Q: The target is a NIPSNAP domain-containing protein: MTSQLRIYTMKPGAMEPFVALWREHVVPARAVYGFGVTGSWTTPDGAEFVWVVEFDGDLAAFEAADKAYYDSPERAALPTSPAEYIASMDLRMLAPVA

The starting nanobody, numbered sequentially along its chain, is: QVQLVESGGALVQPGGSLRLSCAASGFTLSDYAVRWYRQAPGKEREWVAGMIMKISYTSYEDSVKGRFTISRDDARNTVYLQMNSLKPEDTAVYYCNVYYRRDYWGQGTQVTVSS

Computed backbone of the complex, before any changes:
Amino acid sequence: MTSQLRIYTMKPGAMEPFVALWREHVVPARAVYGFGVTGSWTTPDGAEFVWVVEFDGDLAAFEAADKAYYDSPERAALPTSPAEYIASMDLRMLAPVA
Amino acid sequence: QVQLVESGGALVQPGGSLRLSCAASGFTLSDYAVRWYRQAPGKEREWVAGMIMKISYTSYEDSVKGRFTISRDDARNTVYLQMNSLKPEDTAVYYCNVYYRRDYWGQGTQVTVSS
Repeated sequence: MTSQLRIYTMKPGAMEPFVALWREHVVPARAVYGFGVTGSWTTPDGAEFVWVVEFDGDLAAFEAADKAYYDSPERAALPTSPAEYIASMDLRMLAPVA
Repeated sequence: QVQLVESGGALVQPGGSLRLSCAASGFTLSDYAVRWYRQAPGKEREWVAGMIMKISYTSYEDSVKGRFTISRDDARNTVYLQMNSLKPEDTAVYYCNVYYRRDYWGQGTQVTVSS
């Protein structure tokens, strides 16, 4: 299991349309390439969307799947680019706490 | 209607081999990621292996690497799990899974490794 924390700072007014895009289109498109969702949250101030993407495999497998997803026709077919809603991103690889 | 059907589970001796099948209907399996899970009695379901069908990329849980191999037959809309060098710890119900707008699971096939 490989996991990545994704923290998006949202543009003003973008949270609701982003979450709709994410749930309806982004999650299914990533699933074609083997990705799952550990969880999703917003911060209490409503400014950030936080989610953890997971992949059943090691880091090399995660990176190969991630490249395939970003190059994919499924990603290209999203009705709106996620970048239109996101002001900035912070992405971090996660390790489990034993 | 989307369905997954696992088959090929049996009782085998330690060191033996089995090939499991996951046959899909209602969608084209080669457009998705296919995953194998297993569940031993009293345990949670655990991931075993997966294939990103679009790019033929396979990945395996550490305890099965080198022993288990995923393969495919697109003409039959089927994915296989070849299990070699079986151990008693591999005893479980094996499930295949595909996410296609939601998770789809088969009913499972029992693998028992015992003398």

A: Every structure and binding effect here, however plausible, is a prediction rather than a measurement.

Q: The first variant changes binder Lys54 to Phe and Tyr99 to Glu. Lys54, in CDR2, rests on target Val32 and Tyr33 and forms a salt bridge with Glu74; Tyr99, in CDR3, touches target Ala31. Should this count as a predicted gain in binding?

A: No, it is predicted to lose binding. No reliable bound arrangement emerges, and either substitution could be responsible.

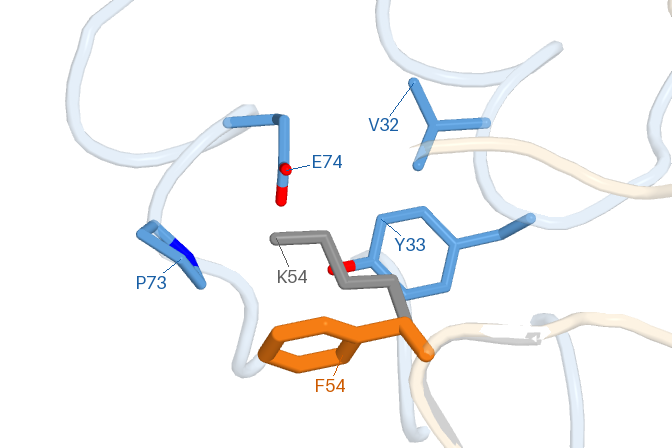
Lys54 to Phe on the earlier pose, with the old side chain gray, the new one orange, and target Val32, Tyr33, Pro73 and Glu74 blue. In every panel, a dashed line is a polar contact in that particular model; the discussion ignores those that don't recur across predictions.

Q: Binder Arg35, in CDR1, grazes target Gly34 and Asp56, while Ile52, in CDR2, nestles against target Tyr33, Phe55 and Ala65. Does Arg35 to Gln with Ile52 to Ala enhance modelled binding?

A: No, it reduces predicted binding and leaves the placement uncertain. Alanine may underfill that hydrophobic patch, though losing arginine could also matter.

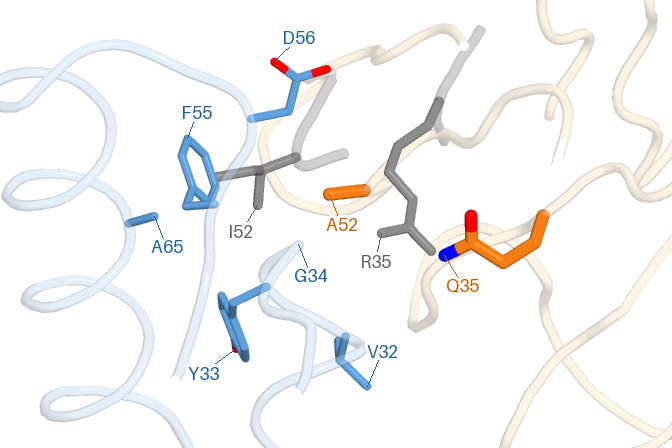
Ile52 to Ala and Arg35 to Gln, with target Tyr33, Phe55, Asp56 and Ala65.

Q: Is binder Lys54 to Arg, at the salt bridge to target Glu74, expected to bind better or worse than the best design so far?

A: Worse, in the prediction, with no dependable pose. Arginine keeps the charge, so the shape of lysine may matter too.

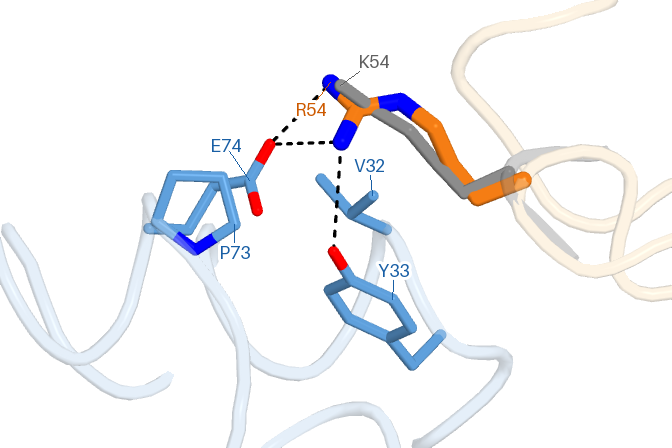
Lys54 to Arg, with target Val32, Tyr33 and Glu74.

Q: Binder Ala33, in CDR1, shares a backbone hydrogen bond with target Val32, and Tyr57, in CDR2, lies on target Ala61 and Ala64. Is weaker binding expected from Ala33 to Gln with Tyr57 to Phe?

A: Yes, weaker binding is predicted, and the contacts are unresolved. Glutamine might crowd the backbone pairing, or the tyrosine hydroxyl might be missed.

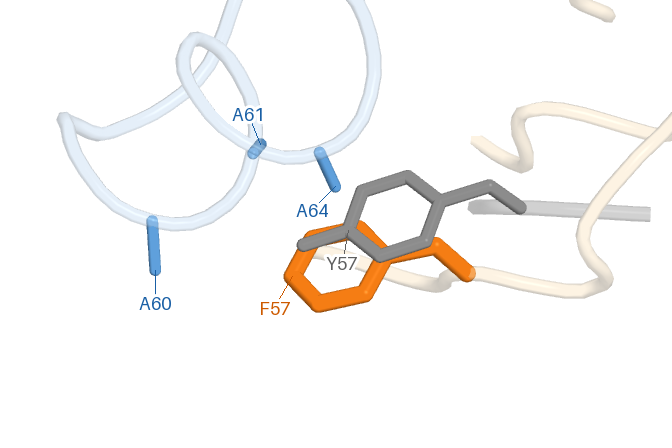
Tyr57 to Phe, with target Ala60, Ala61 and Ala64.

Q: In the binder's CDR3, Tyr99 meets target Ala31, while Arg102 has no lasting partner. Is Tyr99 to Leu with Arg102 to Glu a predicted gain-of-binding variant?

A: No, it loses computed binding. Without a trustworthy pose, the contacts cannot say whether the lost ring or the reversed charge is the cause.

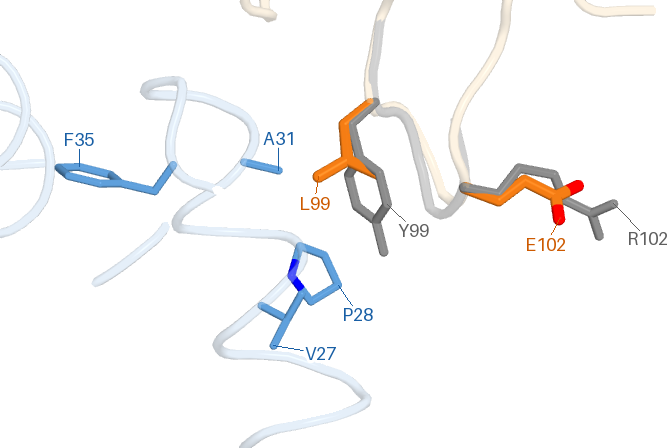
Tyr99 to Leu and Arg102 to Glu on the earlier pose, with target Val27, Pro28 and Ala31.

Q: Does binder Tyr57 to His, over target Ala61 and Ala64, enhance predicted binding?

A: No, modelled binding falls and the placement is unclear. A smaller, more polar ring may suit these helix alanines less well.

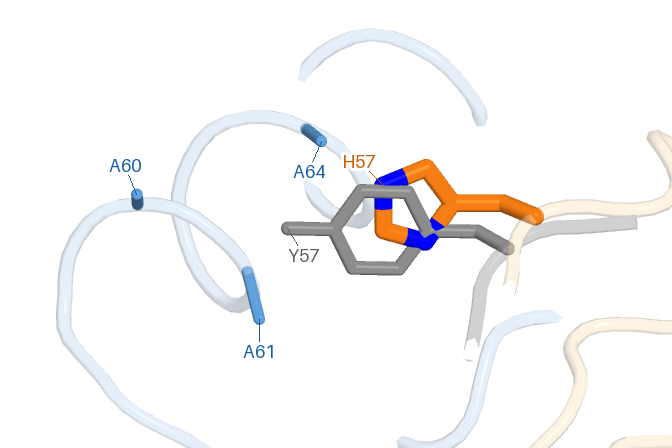
Tyr57 to His, with target Ala60, Ala61 and Ala64.

Q: Is binder Lys54 to Phe alone, beside target Val32, Tyr33 and Glu74, predicted to bind better or worse?

A: Worse, as computed, with no settled placement. This substitution is therefore unfavorable by itself, plausibly because a bulky neutral ring cannot pair with the glutamate.

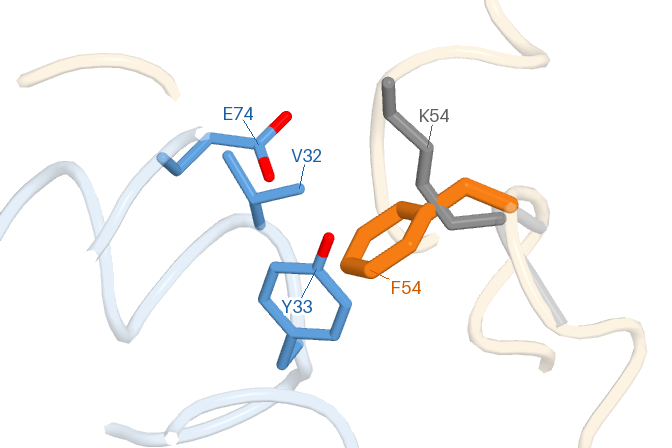
Lys54 to Phe on the earlier pose, with target Val32, Tyr33 and Glu74.

Q: Binder Ala33 to Ile with Tyr57 to Ala alters the residues meeting target Val32 and the Ala61 helix. Is weaker binding predicted?

A: Yes, that is the prediction, and no clear pose forms. A bulkier side chain could obstruct the close backbone approach, while the shortened one could leave the helix uncovered.

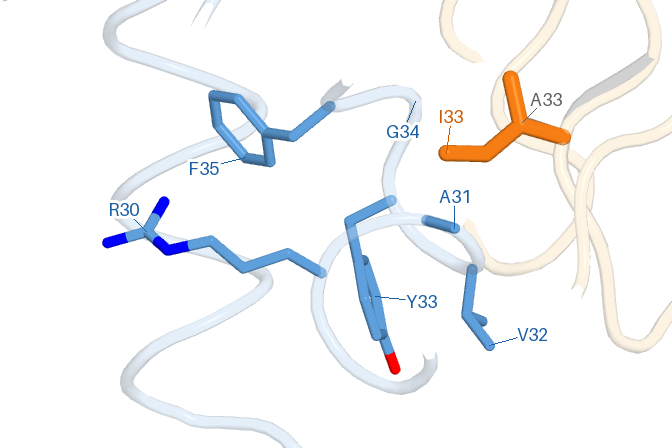
Ala33 to Ile on the earlier pose, with target Ala31, Val32, Tyr33 and Gly34.

Q: Binder Lys54 pairs with target Glu74, and Tyr57 covers target Ala61 and Ala64. Should Lys54 to His with Tyr57 to Leu be considered a gain?

A: No, a loss is predicted, with uncertain contacts. Given the other lysine replacements, histidine could account for it, so leucine cannot be judged separately.

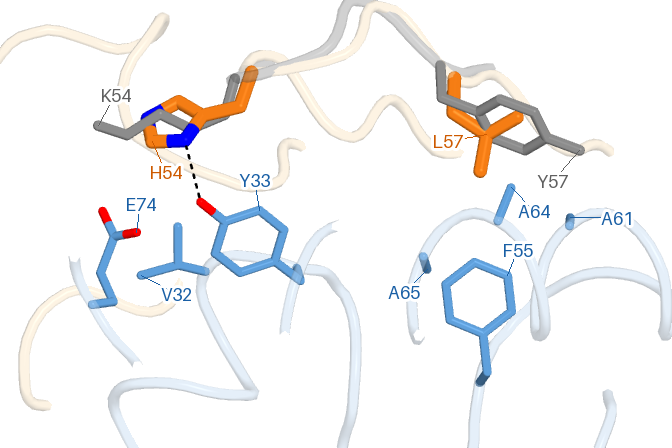
Lys54 to His and Tyr57 to Leu, with target Tyr33, Ala61, Ala64 and Glu74.

Q: Does binder Tyr57 to Ser with Tyr99 to Ile enhance computed binding? The first ring lies on target Ala61 and Ala64, the second on Ala31.

A: No, expected binding drops and the binder is not reliably placed. Removing both rings may sacrifice too much contact surface.

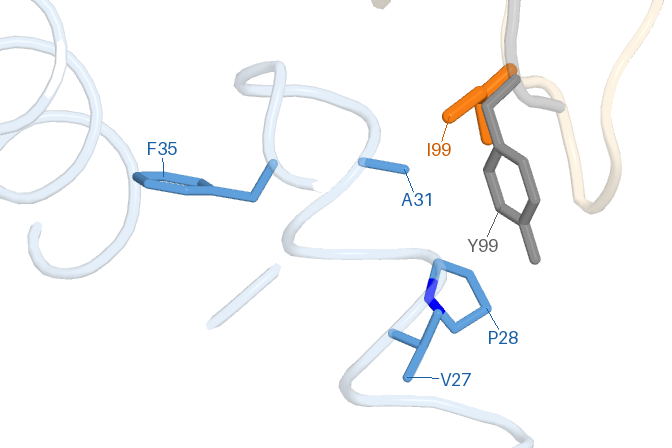
Tyr99 to Ile on the earlier pose, with target Val27, Pro28 and Ala31.

Q: Is binder Lys54 to Met, against target Val32, Tyr33 and Glu74, expected to bind better or worse?

A: Worse, by prediction, without a convincing pose. Methionine resembles lysine in shape but is uncharged, which suggests that the salt bridge matters.

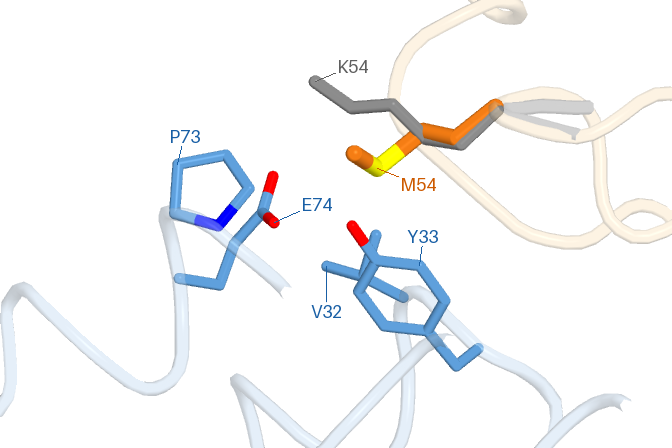
Lys54 to Met on the earlier pose, with target Val32, Tyr33 and Glu74.

Q: Binder Asp31, in CDR1, only brushes target Val32. Is weaker binding expected from Asp31 to Lys?

A: No, comparable binding is predicted. Lysine brushes the same valine, while binder Ile55 loses contact with target Ala68. Charge seems to matter little at this edge, and the starting design stays the best so far.

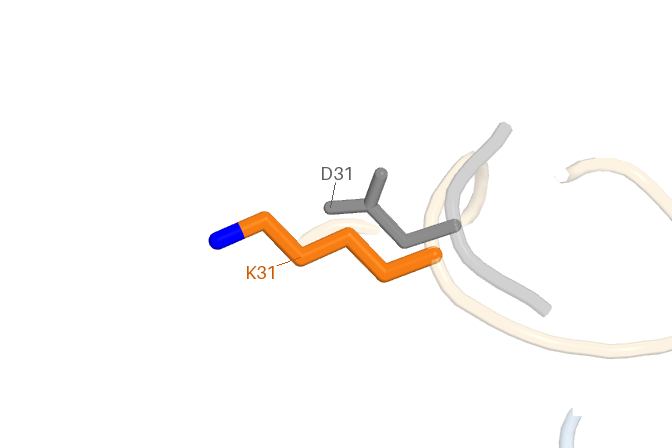
Asp31 to Lys, with no target residue near enough to draw.

Q: Binder Ala33 bonds through its backbone to target Val32. Is Ala33 to Leu alone a gain?

A: No, it loses predicted binding and has no well-defined pose. Leucine has the same backbone groups, so its bulk probably prevents the close approach.

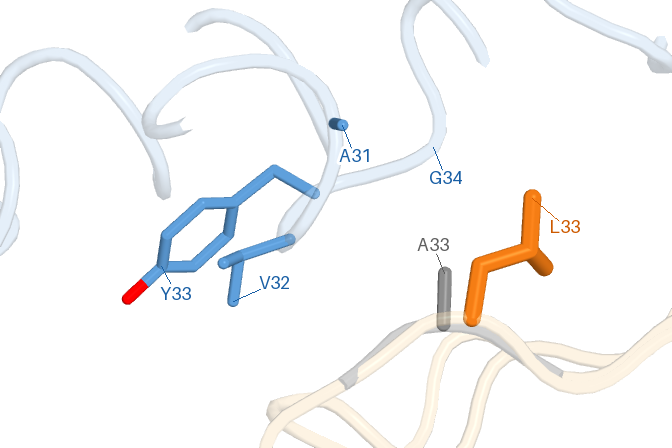
Ala33 to Leu, with target Ala31, Val32, Tyr33 and Gly34.

Q: Binder Ile52 sits against target Tyr33, Phe55 and Ala65, and Ser59, also in CDR2, hydrogen-bonds to the backbone of target Asp56. Does Ile52 to Met with Ser59 to Arg enhance predicted binding?

A: No, computed binding declines and the arrangement is doubtful. Methionine may fit less snugly, or arginine may be too long to replace the hydroxyl's bond.

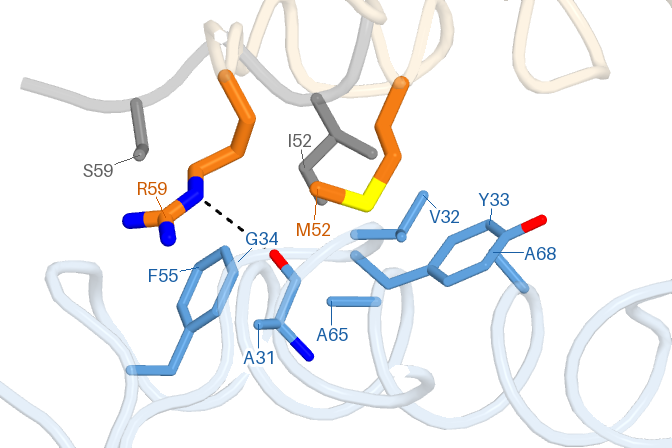
Ile52 to Met and Ser59 to Arg, with target Tyr33, Phe55 and Ala65.

Q: Is binder Asp31 to Tyr, near target Val32, with Ile52 to His, on target Tyr33, Phe55 and Ala65, predicted to bind better or worse?

A: Worse, as modelled, with no secure placement. A polar ring on that hydrophobic patch is a plausible cause, though it is not isolated.

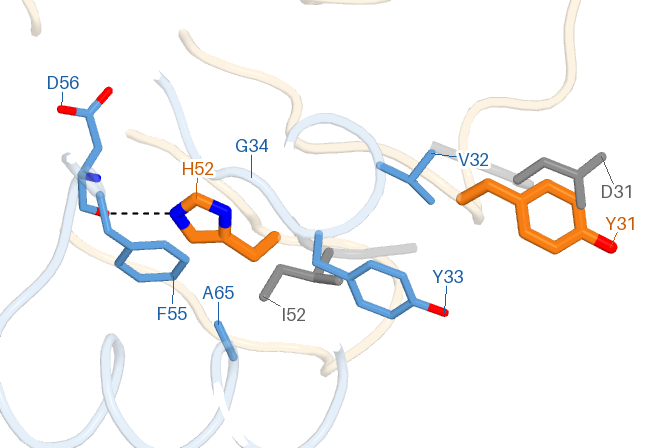
Ile52 to His and Asp31 to Tyr, with target Val32, Tyr33, Phe55 and Ala65.

Q: Binder Asp31 skims target Val32, and binder Ser59 bonds to the backbone of target Asp56. Is weaker binding expected from Asp31 to Thr with Ser59 to Thr?

A: No, far better binding is predicted, and both substitutions carry forward. Thr31 still just skims the valine, while Thr59 keeps the hydrogen bond and also presses against target Phe55. Its extra methyl group may add packing without sacrificing the hydroxyl, although neither substitution is tested alone.

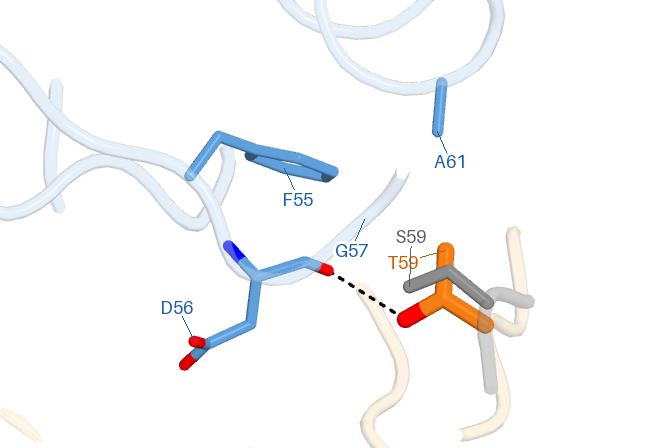
Ser59 to Thr, with target Phe55, Asp56, Gly57 and Ala61.

Q: On that design, is binder Thr31 to Met with Ile52 to Glu a gain? The threonine grazes target Val32, and the isoleucine meets target Tyr33, Phe55 and Ala65.

A: No, a large loss is predicted, with no credible pose. Burying a negative charge among hydrophobic residues is probably costly, though methionine may contribute.

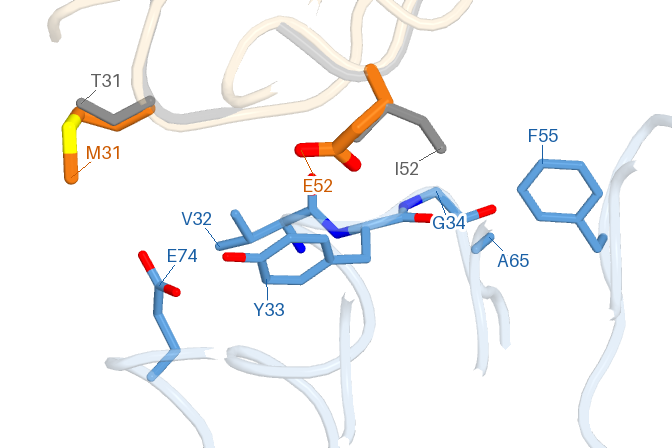
Ile52 to Glu and Thr31 to Met on the earlier pose, with target Val32, Tyr33, Phe55 and Ala65.

Q: In the best design so far, binder Tyr99 touches target Val27 and Ala31. Does Tyr99 to Arg enhance modelled binding?

A: Yes, it enhances predicted binding and is kept. Arginine stays on target Ala31 and trades Val27 for Gly36. Its long, flexible chain may follow this surface better; no salt bridge appears to explain the gain.

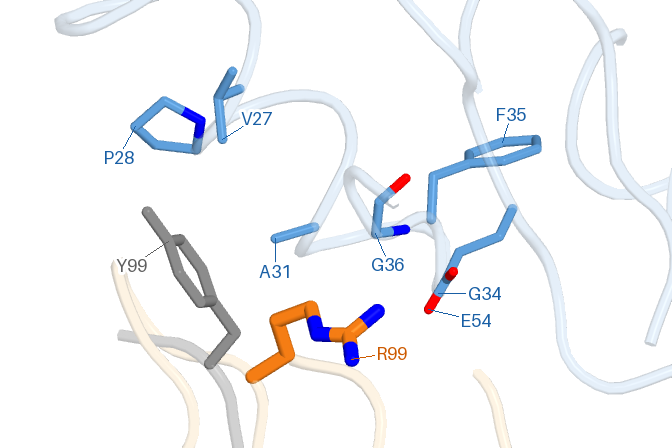
Tyr99 to Arg, with target Val27, Ala31, Gly36 and Glu54.

Q: Binder Tyr32, in CDR1, now scarcely reaches target Val32, while binder Tyr57 covers target Ala61 and Ala64. Is Tyr32 to Leu with Tyr57 to Leu expected to bind better or worse than the best design so far?

A: Better, by prediction, so both are kept. Leu32 remains marginal, and Leu57 rests on target Ala61 alone. Elsewhere, binder Ile52 exchanges target Ala65 for Gly34, binder Lys54 and Ile55 gain packing against target Glu74 and Ala68 respectively, and binder Arg99 leaves target Gly36. The smaller side chains may let the interface resettle, but neither earns the credit alone. Leu57 also appears in the earlier losing variant with His54, which suggests that the lysine replacement or the different background matters there.

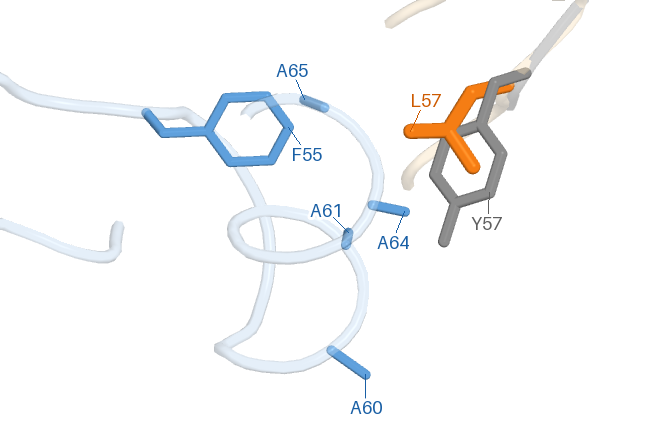
Tyr57 to Leu, with target Phe55, Ala61, Ala64 and Ala65.

Q: Which design is best overall?

A: The one carrying Asp31 to Thr, Tyr32 to Leu, Tyr57 to Leu, Ser59 to Thr and Tyr99 to Arg. It is predicted to bind far better than the start, with moderate confidence in its interface.

Its sequence is: QVQLVESGGALVQPGGSLRLSCAASGFTLSTLAVRWYRQAPGKEREWVAGMIMKISLTTYEDSVKGRFTISRDDARNTVYLQMNSLKPEDTAVYYCNVRYRRDYWGQGTQVTVSS

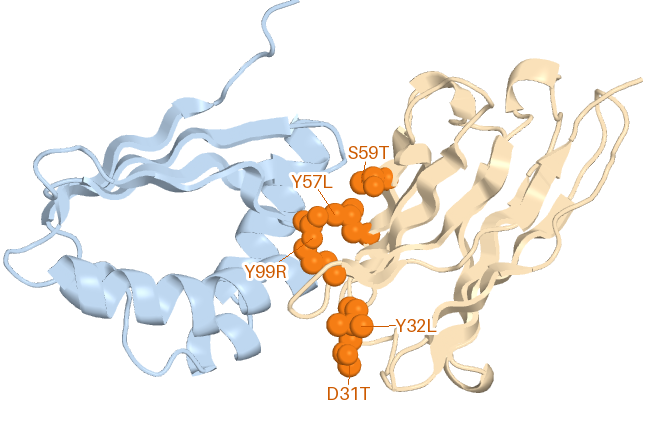
The whole final complex, with the target pale blue, the binder pale orange and the side chains that differ from the start as orange spheres.

Q: What does this target want from a binder?

A: The predictions favor an interface centered on CDR2. Binder Ile52 supplies a branched hydrophobic side chain for target Tyr33, Gly34 and Phe55. Binder Lys54 lays its chain on target Val32 and its charge on Glu74, and Thr59 combines a hydrogen bond to the target's Asp56 backbone with packing on Phe55 and Gly57. The binder's aliphatic Ile55 and Leu57 cover target Ala68 and Ala61.

Around this core, binder Arg35, Tyr37 and Trp47 meet target Asp56 through a salt bridge, a hydrogen bond and packing, respectively. In CDR3, arginine is favored over tyrosine at position 99, beside target Ala31, and Arg101 pairs with target Glu24, though no variant probes that pairing.

The predictions argue against replacing binder Lys54, even with arginine, against bulk at position 33 and against histidine at 57. Every variant replacing Ile52 also fares worse, most of all the one with glutamate, although each carries a second substitution.